User: The target is the 1,6-anhydro-N-acetylmuramyl-L-alanine amidase AmpD from Pseudomonadota.

Target sequence: MPIDQGWLEGARRLVSPNQDVRPEGEISLLVLHSISLPPGQFSGDAIERLFTNRLDAEAHPYFAAISGLRVSAHLLIRRDGGCVQFVPFTARAWHAGRSWWRDGQRWRRALNDFSVGIELEGMR

Starting nanobody, numbered sequentially: QVQLQESGGGSVQPGGSLTLSCAASGYTDSIYAVGWFRQAPGKENEGVAAINFRDGKTTYADSVKGRFTISRDNAKDTVYLRMNSLKPEDTAIYYCASLSVDDDTNSLDDYWGQGTQVTVSS

Computed backbone of the complex, before any changes:
């Protein structure tokens, strides 16, 4: 799939406010996450609402508990194969915060700065 | 990486009580929230109760308000669901699930237990 200014042409674009500037511009790591929201449910748009700060706190007790959360990923791949892009690959998404990565002989932190985050709709 | 283990399920008469436990292990400092969910045969997964680990606030589904209490024992990284006045419609497999978040920048992963059966019948 072609990429145009950091956006996949084949993905549905749903811009997230939960992004900022990559401090160094480096993109050298791919991070895969799994998610379902509510946990165990694979229909509806709750993940999209979470990543765009539109989660309905009254729709589910779990949503009320997490409605203050400000997170994103670059891509969501749904169980039906649908692909949603929230953040251009050139920008920093908020998916891996204080996480660590070993680059050969050293540890790197702040994976958001240099990675692309992909959420796969599914259970562990 | 967080692991969750449910326990405490079983069979009980209507009006009875059970307490479920969700024991968390691994990188539990990252846990932002824990929820209890249930799946009855032929029904969709239903959220039951949740607790926010940052401020301790609890939330409940209307169907269980006043009967169920979610709580946390910080010393054991264990979340409890105390279920009182149980009804046949509470029969389900109960699951706990957690959401983990970094302190500063909000990374997101969910984790699940395997489920524990609760059966309420006369």
């Amino acid at each position: 799939m072609p990429i145009d200014q950091g956006w996949l042409e084949g993905a549905r674009r749903l811009v997230s406010p939960n992004q900022d500037v990559r401090p160094e511009g480096e993109i050298s790591l791919l991070v895969l996450h799994s998610i379902s929201l509510p946990p165990g449910q694979f229909s509806g748009d709750a993940i999209e609402r979470l990543f765009t700060n539109r989660l309905d706190a009254e729709a589910h007790p779990y949503f009320a508990a997490i409605s203050g959360l400000r997170v994103s990923a670059h891509l969501l791949i749904r169980r039906d194969g649908g692909c949603v892009q929230f953040v251009p690959f050139t920008a920093r998404a908020w998916h891996a915060g204080r996480s660590w990565w070993r680059d050969g002989q050293r540890w790197r932190r702040a994976l958001n700065d240099f990675s692309v985050g992909i959420e796969l709709e599914g259970m562990r | 990486q967080v692991q969750l283990q449910e326990s405490g399920g079983g069979s009980v008469q209507p009006g009875g009580s059970l307490t479920l436990s969700c024991a968390a292990s691994g990188y539990t400092d990252s846990i932002y929230a824990v929820g209890w969910f249930r799946q009855a045969p032929g029904k969709e997964n239903e959220g039951v109760a949740a607790i926010n680990f940052r401020d301790g606030k609890t939330t409940y589904a209307d169907s269980v308000k006043g009967r169920f209490t979610i709580s946390r024992d910080n010393a054991k990284d264990t979340v409890y669901l105390r279920m009182n006045s149980l009804k046949p419609e509470d029969t389900a497999i109960y699951y706990c699930a957690s959401l983990s978040v970094d302190d500063d920048t909000n990374s997101l992963d969910d984790y699940w237990g395997q489920g524990t059966q609760v059966t309420v019948s006369s």

Reply: All structures and binding effects here are computed, not measured.

User: The first candidate is L108I, in the binder's CDR3, where leucine packs against target I35, F51 and V71. How does it alter recognition?

Reply: Predicted recognition is unchanged. Isoleucine loses I35 but keeps F51 and V71, so this greasy patch seems to tolerate either shape. The starting design remains the template, the best so far on which each candidate is built.

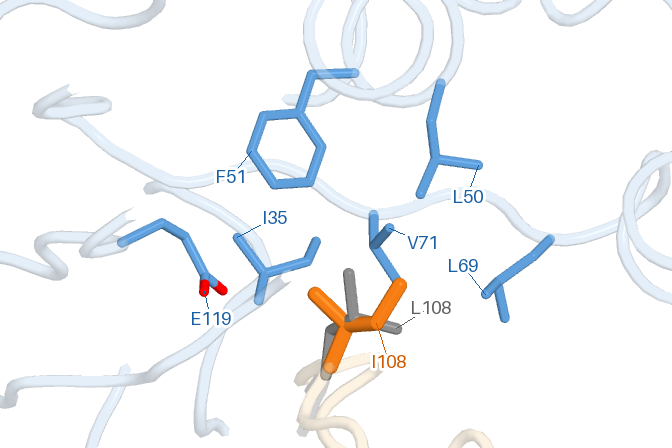
L108I near target I35, F51 and V71, with the old side chain gray, the new one orange and target residues blue. These views use one predicted model apiece and draw its polar contacts as dashes; the discussion ignores those that don't recur across predictions.

User: L108P/D109L/D110E also changes two neighbours. D109 grazes target H33 and S34, while D110 packs on I35 and hydrogen-bonds to S36's side chain and backbone. Good or bad for binding?

Reply: Neither, as modelled, so the template stays. P108 keeps only target V71, L109 grazes H33, and E110 retains the bond to the S36 backbone. The lost contacts may be dispensable.

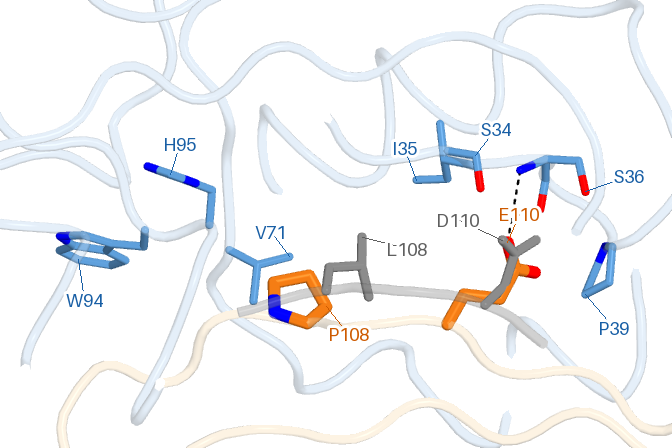
L108P and D110E near target I35, S36 and V71.

User: Y32K/G35L/D110I pairs that last position with CDR1, where Y32 packs on target I66 and L69, and G35 brushes Y62. Would it strengthen the grip?

Reply: No, the predicted grip weakens, and no reliable pose emerges. Charge beside a greasy patch, crowding or lost hydrogen bonds could each be responsible.

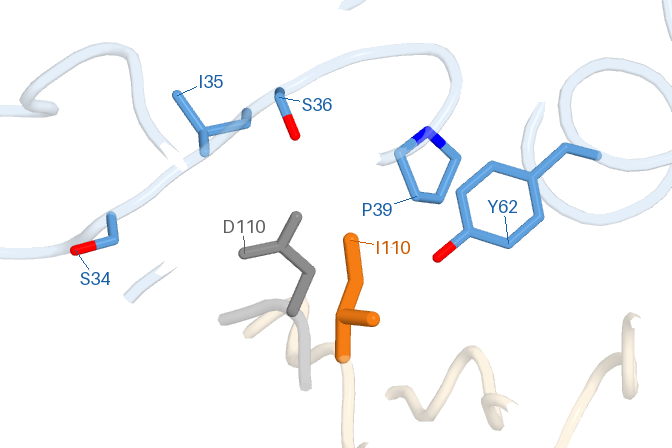
D110I near target I35 and S36.

User: In CDR1, A33 lightly touches target Y62, A65 and I66. How does A33L alter recognition?

Reply: Recognition is predicted to worsen. The binder's placement becomes uncertain, perhaps because leucine needs more room than the target's helix leaves.

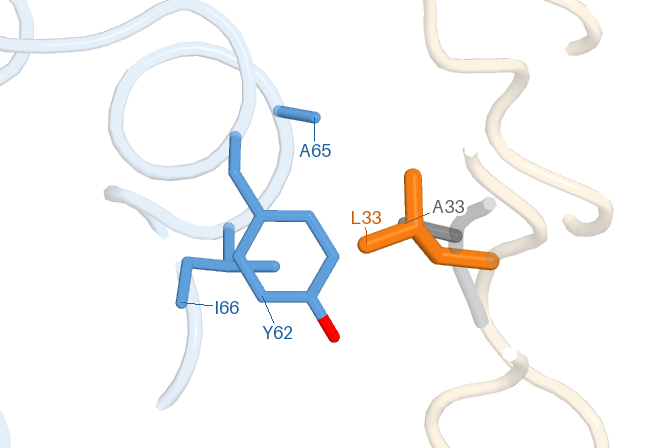
A33L near target Y62, A65 and I66.

User: N106G is in CDR3, where asparagine skims target R70, V71, W94 and H95. Good or bad?

Reply: Good, by prediction, and it becomes the template. Glycine makes only light contact, now extending to target A96 and G97. Removing an awkwardly fitting asparagine may let the loop settle.

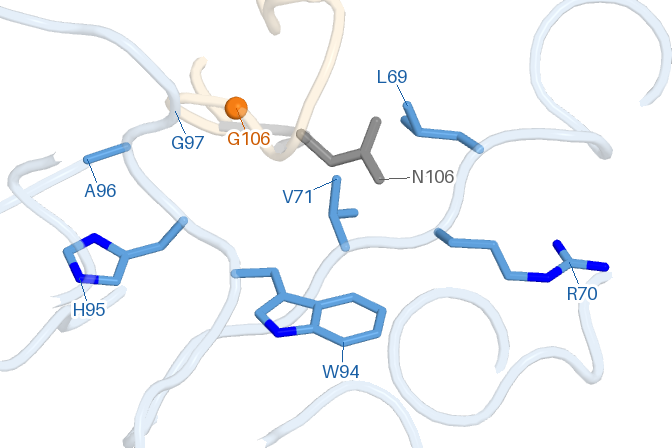
N106G near target V71, W94, H95, A96 and G97.

User: In CDR2, N52 hydrogen-bonds to the backbone of target A65. Would N52R strengthen the grip?

Reply: No, the computed grip weakens, with no trustworthy pose. Arginine is probably too long to reproduce that close bond.

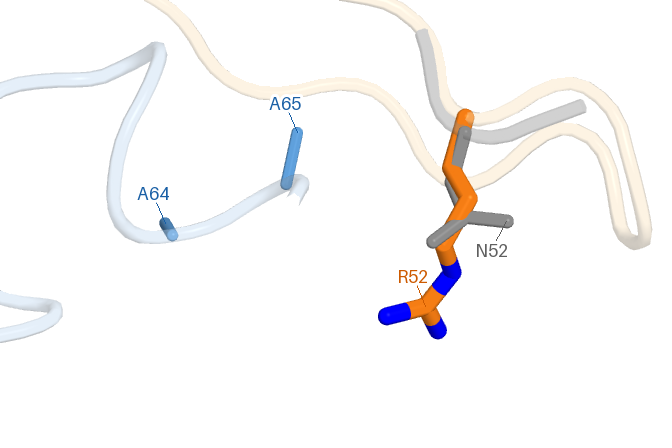
N52R near target A64 and A65.

User: T59, also in CDR2, packs on target P61 and A64 and bonds to P61's backbone. How does T59Y alter recognition?

Reply: Predicted recognition improves, and the template takes Y59. Tyrosine gives up the hydrogen bond but covers target P61, A64 and A65. A broad ring likely suits these small nonpolar residues on the helix.

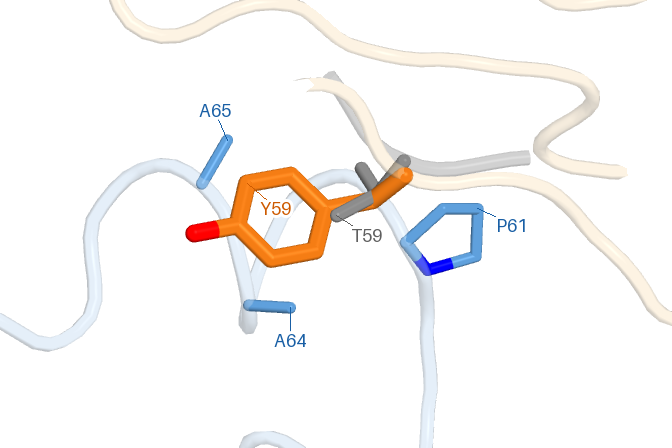
T59Y against target P61, A64 and A65.

User: Y32H changes only the CDR1 tyrosine lying on target I66 and L69. Good or bad?

Reply: Bad, in the prediction. Histidine touches the same residues, so the contacts alone do not explain it. Its smaller, more polar ring may cover them less well.

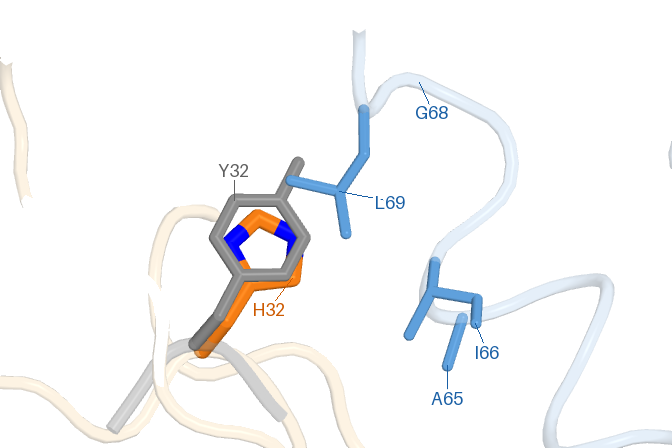
Y32H beside target I66 and L69.

User: Would Y32L, at that same spot, strengthen the grip?

Reply: No, the predicted grip is far weaker. Leucine keeps target L69 but loses I66, and binder L108 loses target F51. Greasiness alone seems insufficient without tyrosine's reach and flat shape.

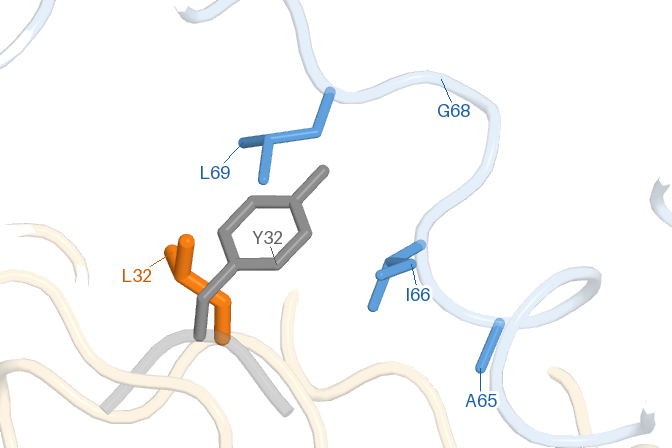
Y32L beside target I66 and L69.

User: Take D104Y/T105F/L108M in CDR3. In the template, D104 has no stable contact, T105 grazes target V31 and L111, and L108 packs on F51 and V71. How does recognition change?

Reply: It worsens in the model. Methionine adds target L50, but neither aromatic finds a steady partner. Unpartnered rings might disturb the loop, though no single replacement can be blamed.

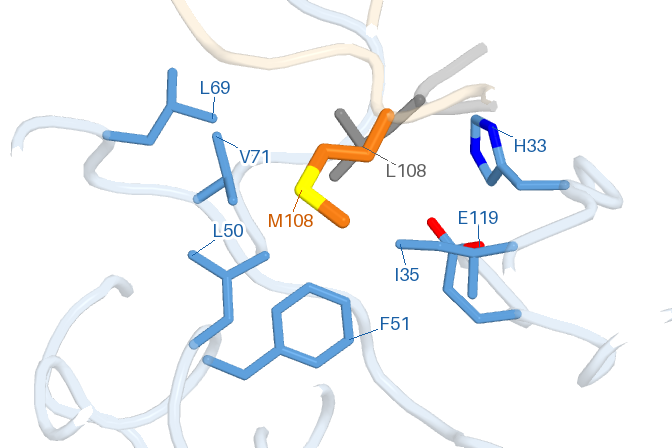
L108M among target L50, F51 and V71.

User: Binder G106 now brushes target H33, H95, A96 and L111. Is G106T good or bad?

Reply: Neither is predicted, so glycine stays. Threonine packs on target V71 and bonds backbone to backbone with A96. The position evidently has room for a small side chain.

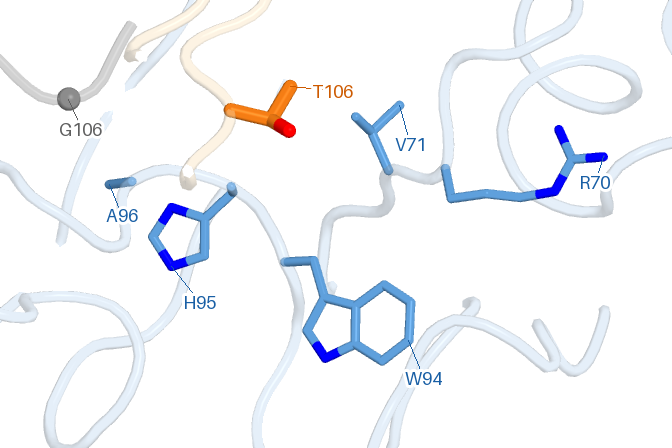
G106T near target V71 and A96, with the old binder laid onto the new pose.

User: In CDR3, T105 grazes target V31 and L111, S107 grazes H33 and H95, and D110 holds I35 and S36. Would T105R/S107P/D110Q strengthen the grip?

Reply: Yes, predicted binding strengthens, and all three enter the template. R105 packs on target W94 and pairs its backbone with H95, A96 and G97. P107 rests on target A96, and Q110 keeps I35 and the S36 backbone bond.

Elsewhere, binder G106 bonds to target G97 and binder A50 meets target P61, while binder L99 loses its backbone bond to target Y62. Backbone pairing, perhaps steadied by proline, plausibly drives the gain, but the credit belongs to the set.

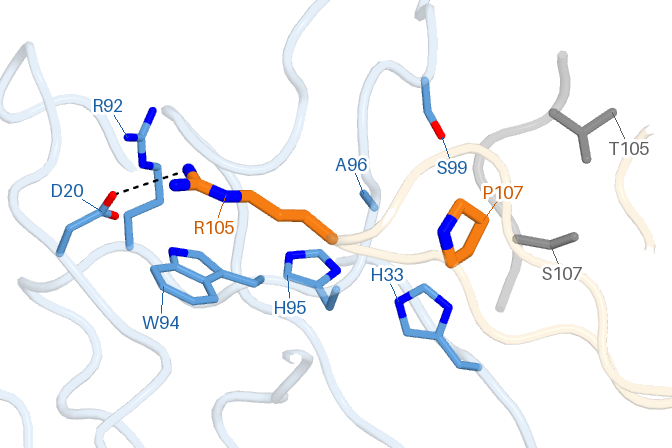
T105R and S107P near target W94, H95 and A96, with the old binder laid onto the new pose.

User: How does R105K alter recognition, given arginine's hold on target W94 through G97?

Reply: Computed recognition is unchanged, and arginine stays. Lysine keeps those contacts and adds a backbone hydrogen bond to target N112. Either long, positive side chain appears to serve.

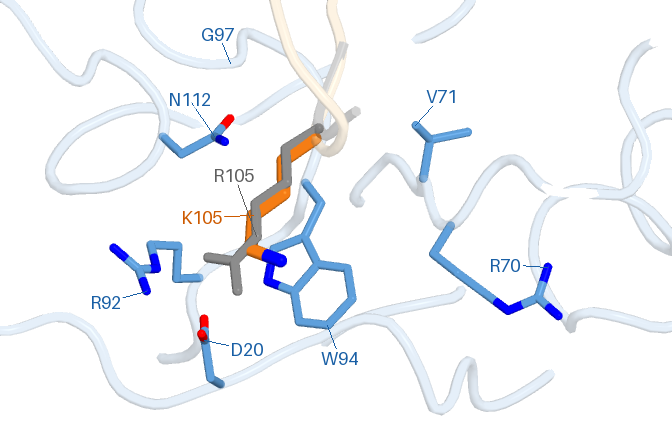
R105K near target D20, W94, G97 and N112.

User: V101 in CDR3 only just reaches target L69 in the template. Is V101I good or bad?

Reply: Good, as predicted binding goes, so I101 joins the template. It packs on target L69, as binder L99 and L108 now do too. The extra carbon probably fills out a hydrophobic cluster.

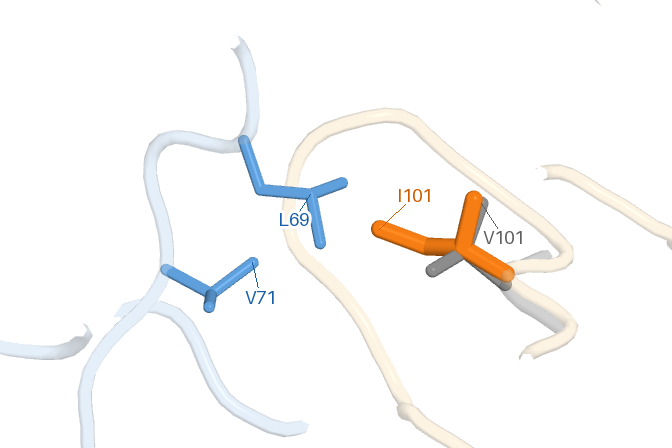
V101I near target L69 and V71.

User: G35P/N52L/L99W spans all three CDRs. G35 brushes target Y62, N52 bonds to A65's backbone, and L99 packs on I66 and L69. Would it strengthen the grip?

Reply: No, the modelled grip is much weaker, and no dependable pose is found. Proline could distort the binder, leucine's side chain cannot hydrogen-bond, and tryptophan may crowd the cluster. Their effects cannot be separated.

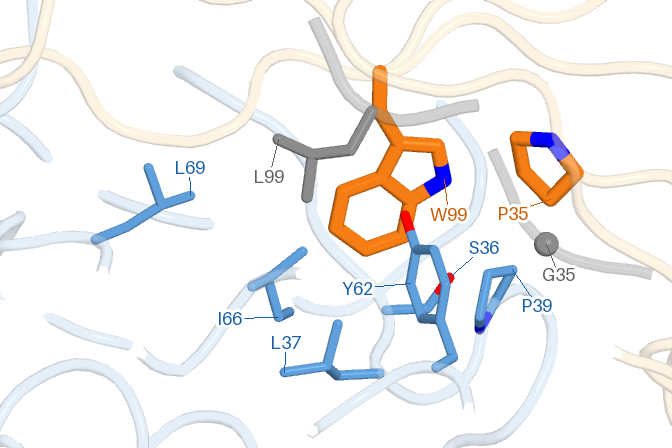
L99W and G35P near target Y62, I66 and L69.

User: D55 in CDR2 has no lasting target contact. How does D55S alter recognition?

Reply: Predicted recognition stays level, and the template keeps D55. Serine finds no partner either, which is probably why it matters little.

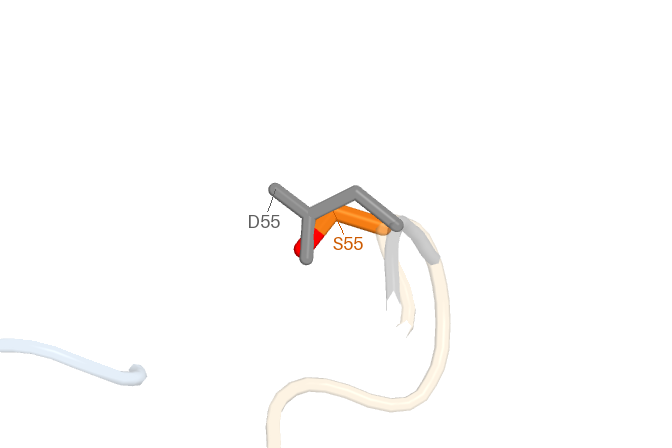
D55S, with no target residue close enough to draw.

User: Binder A33 skims target A65 and I66, I101 packs on L69, and D109 has no steady contact. Is A33S/I101F/D109Y good or bad?

Reply: Bad, by a large predicted margin. S33 packs on target A65, F101 keeps L69, and Y109 grazes H33. Binder L99 regains its bond to target Y62, and binder W112 meets target G40.

However, binder A50 loses target P61, R105 loses its bond to target A96, and L108 leaves target L69. The added bulk may shift CDR3, though no replacement is isolated.

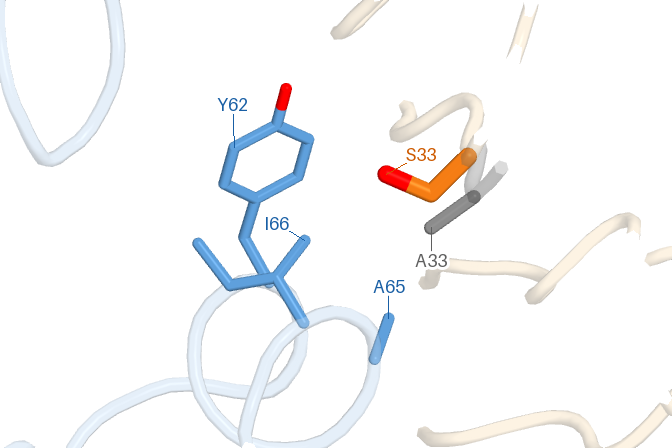
A33S near target Y62, A65 and I66.

User: Which design comes out best overall?

Reply: The template carrying T59Y/V101I/T105R/N106G/S107P/D110Q is predicted to bind far better than the start, with moderate confidence in its interface.

Final sequence: QVQLQESGGGSVQPGGSLTLSCAASGYTDSIYAVGWFRQAPGKENEGVAAINFRDGKTYYADSVKGRFTISRDNAKDTVYLRMNSLKPEDTAIYYCASLSIDDDRGPLDQYWGQGTQVTVSS

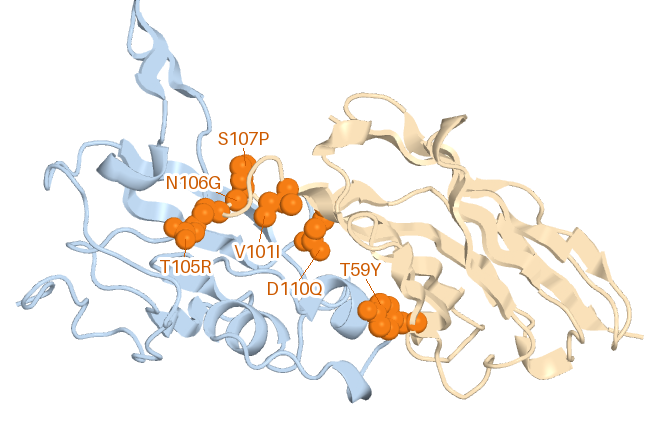
The final complex, target pale blue and binder pale orange, with side chains that differ from the start as orange spheres.

User: What does this target want from a binder?

Reply: The predictions favor nonpolar cover for target I66 and L69: tyrosine at binder position 32, with medium aliphatic side chains at 99, 101 and 108. Along the target's P61 to A65 stretch, they favor a broad ring at 59, alanine at 33 and a short hydrogen-bonding asparagine at 52.

They also favor CDR3 backbone pairing with target H95 to G97, seen with arginine or lysine at 105, a small residue at 106 and proline at 107. In the final model, binder R105 forms a salt bridge with target D20, despite lying near the positive R92, and binder D103 forms one with target R98.

Binder position 110 keeps a hydrogen bond to the target's S36 backbone as aspartate, glutamate or glutamine. The unchanged framework contributes too, with binder F37 on target P39, H60 and Y62.

The predictions disfavor histidine or leucine at binder position 32, leucine at 33 and arginine at 52. Replacing G35 or adding aromatics to CDR3 also looks risky, though those changes appear only in combinations.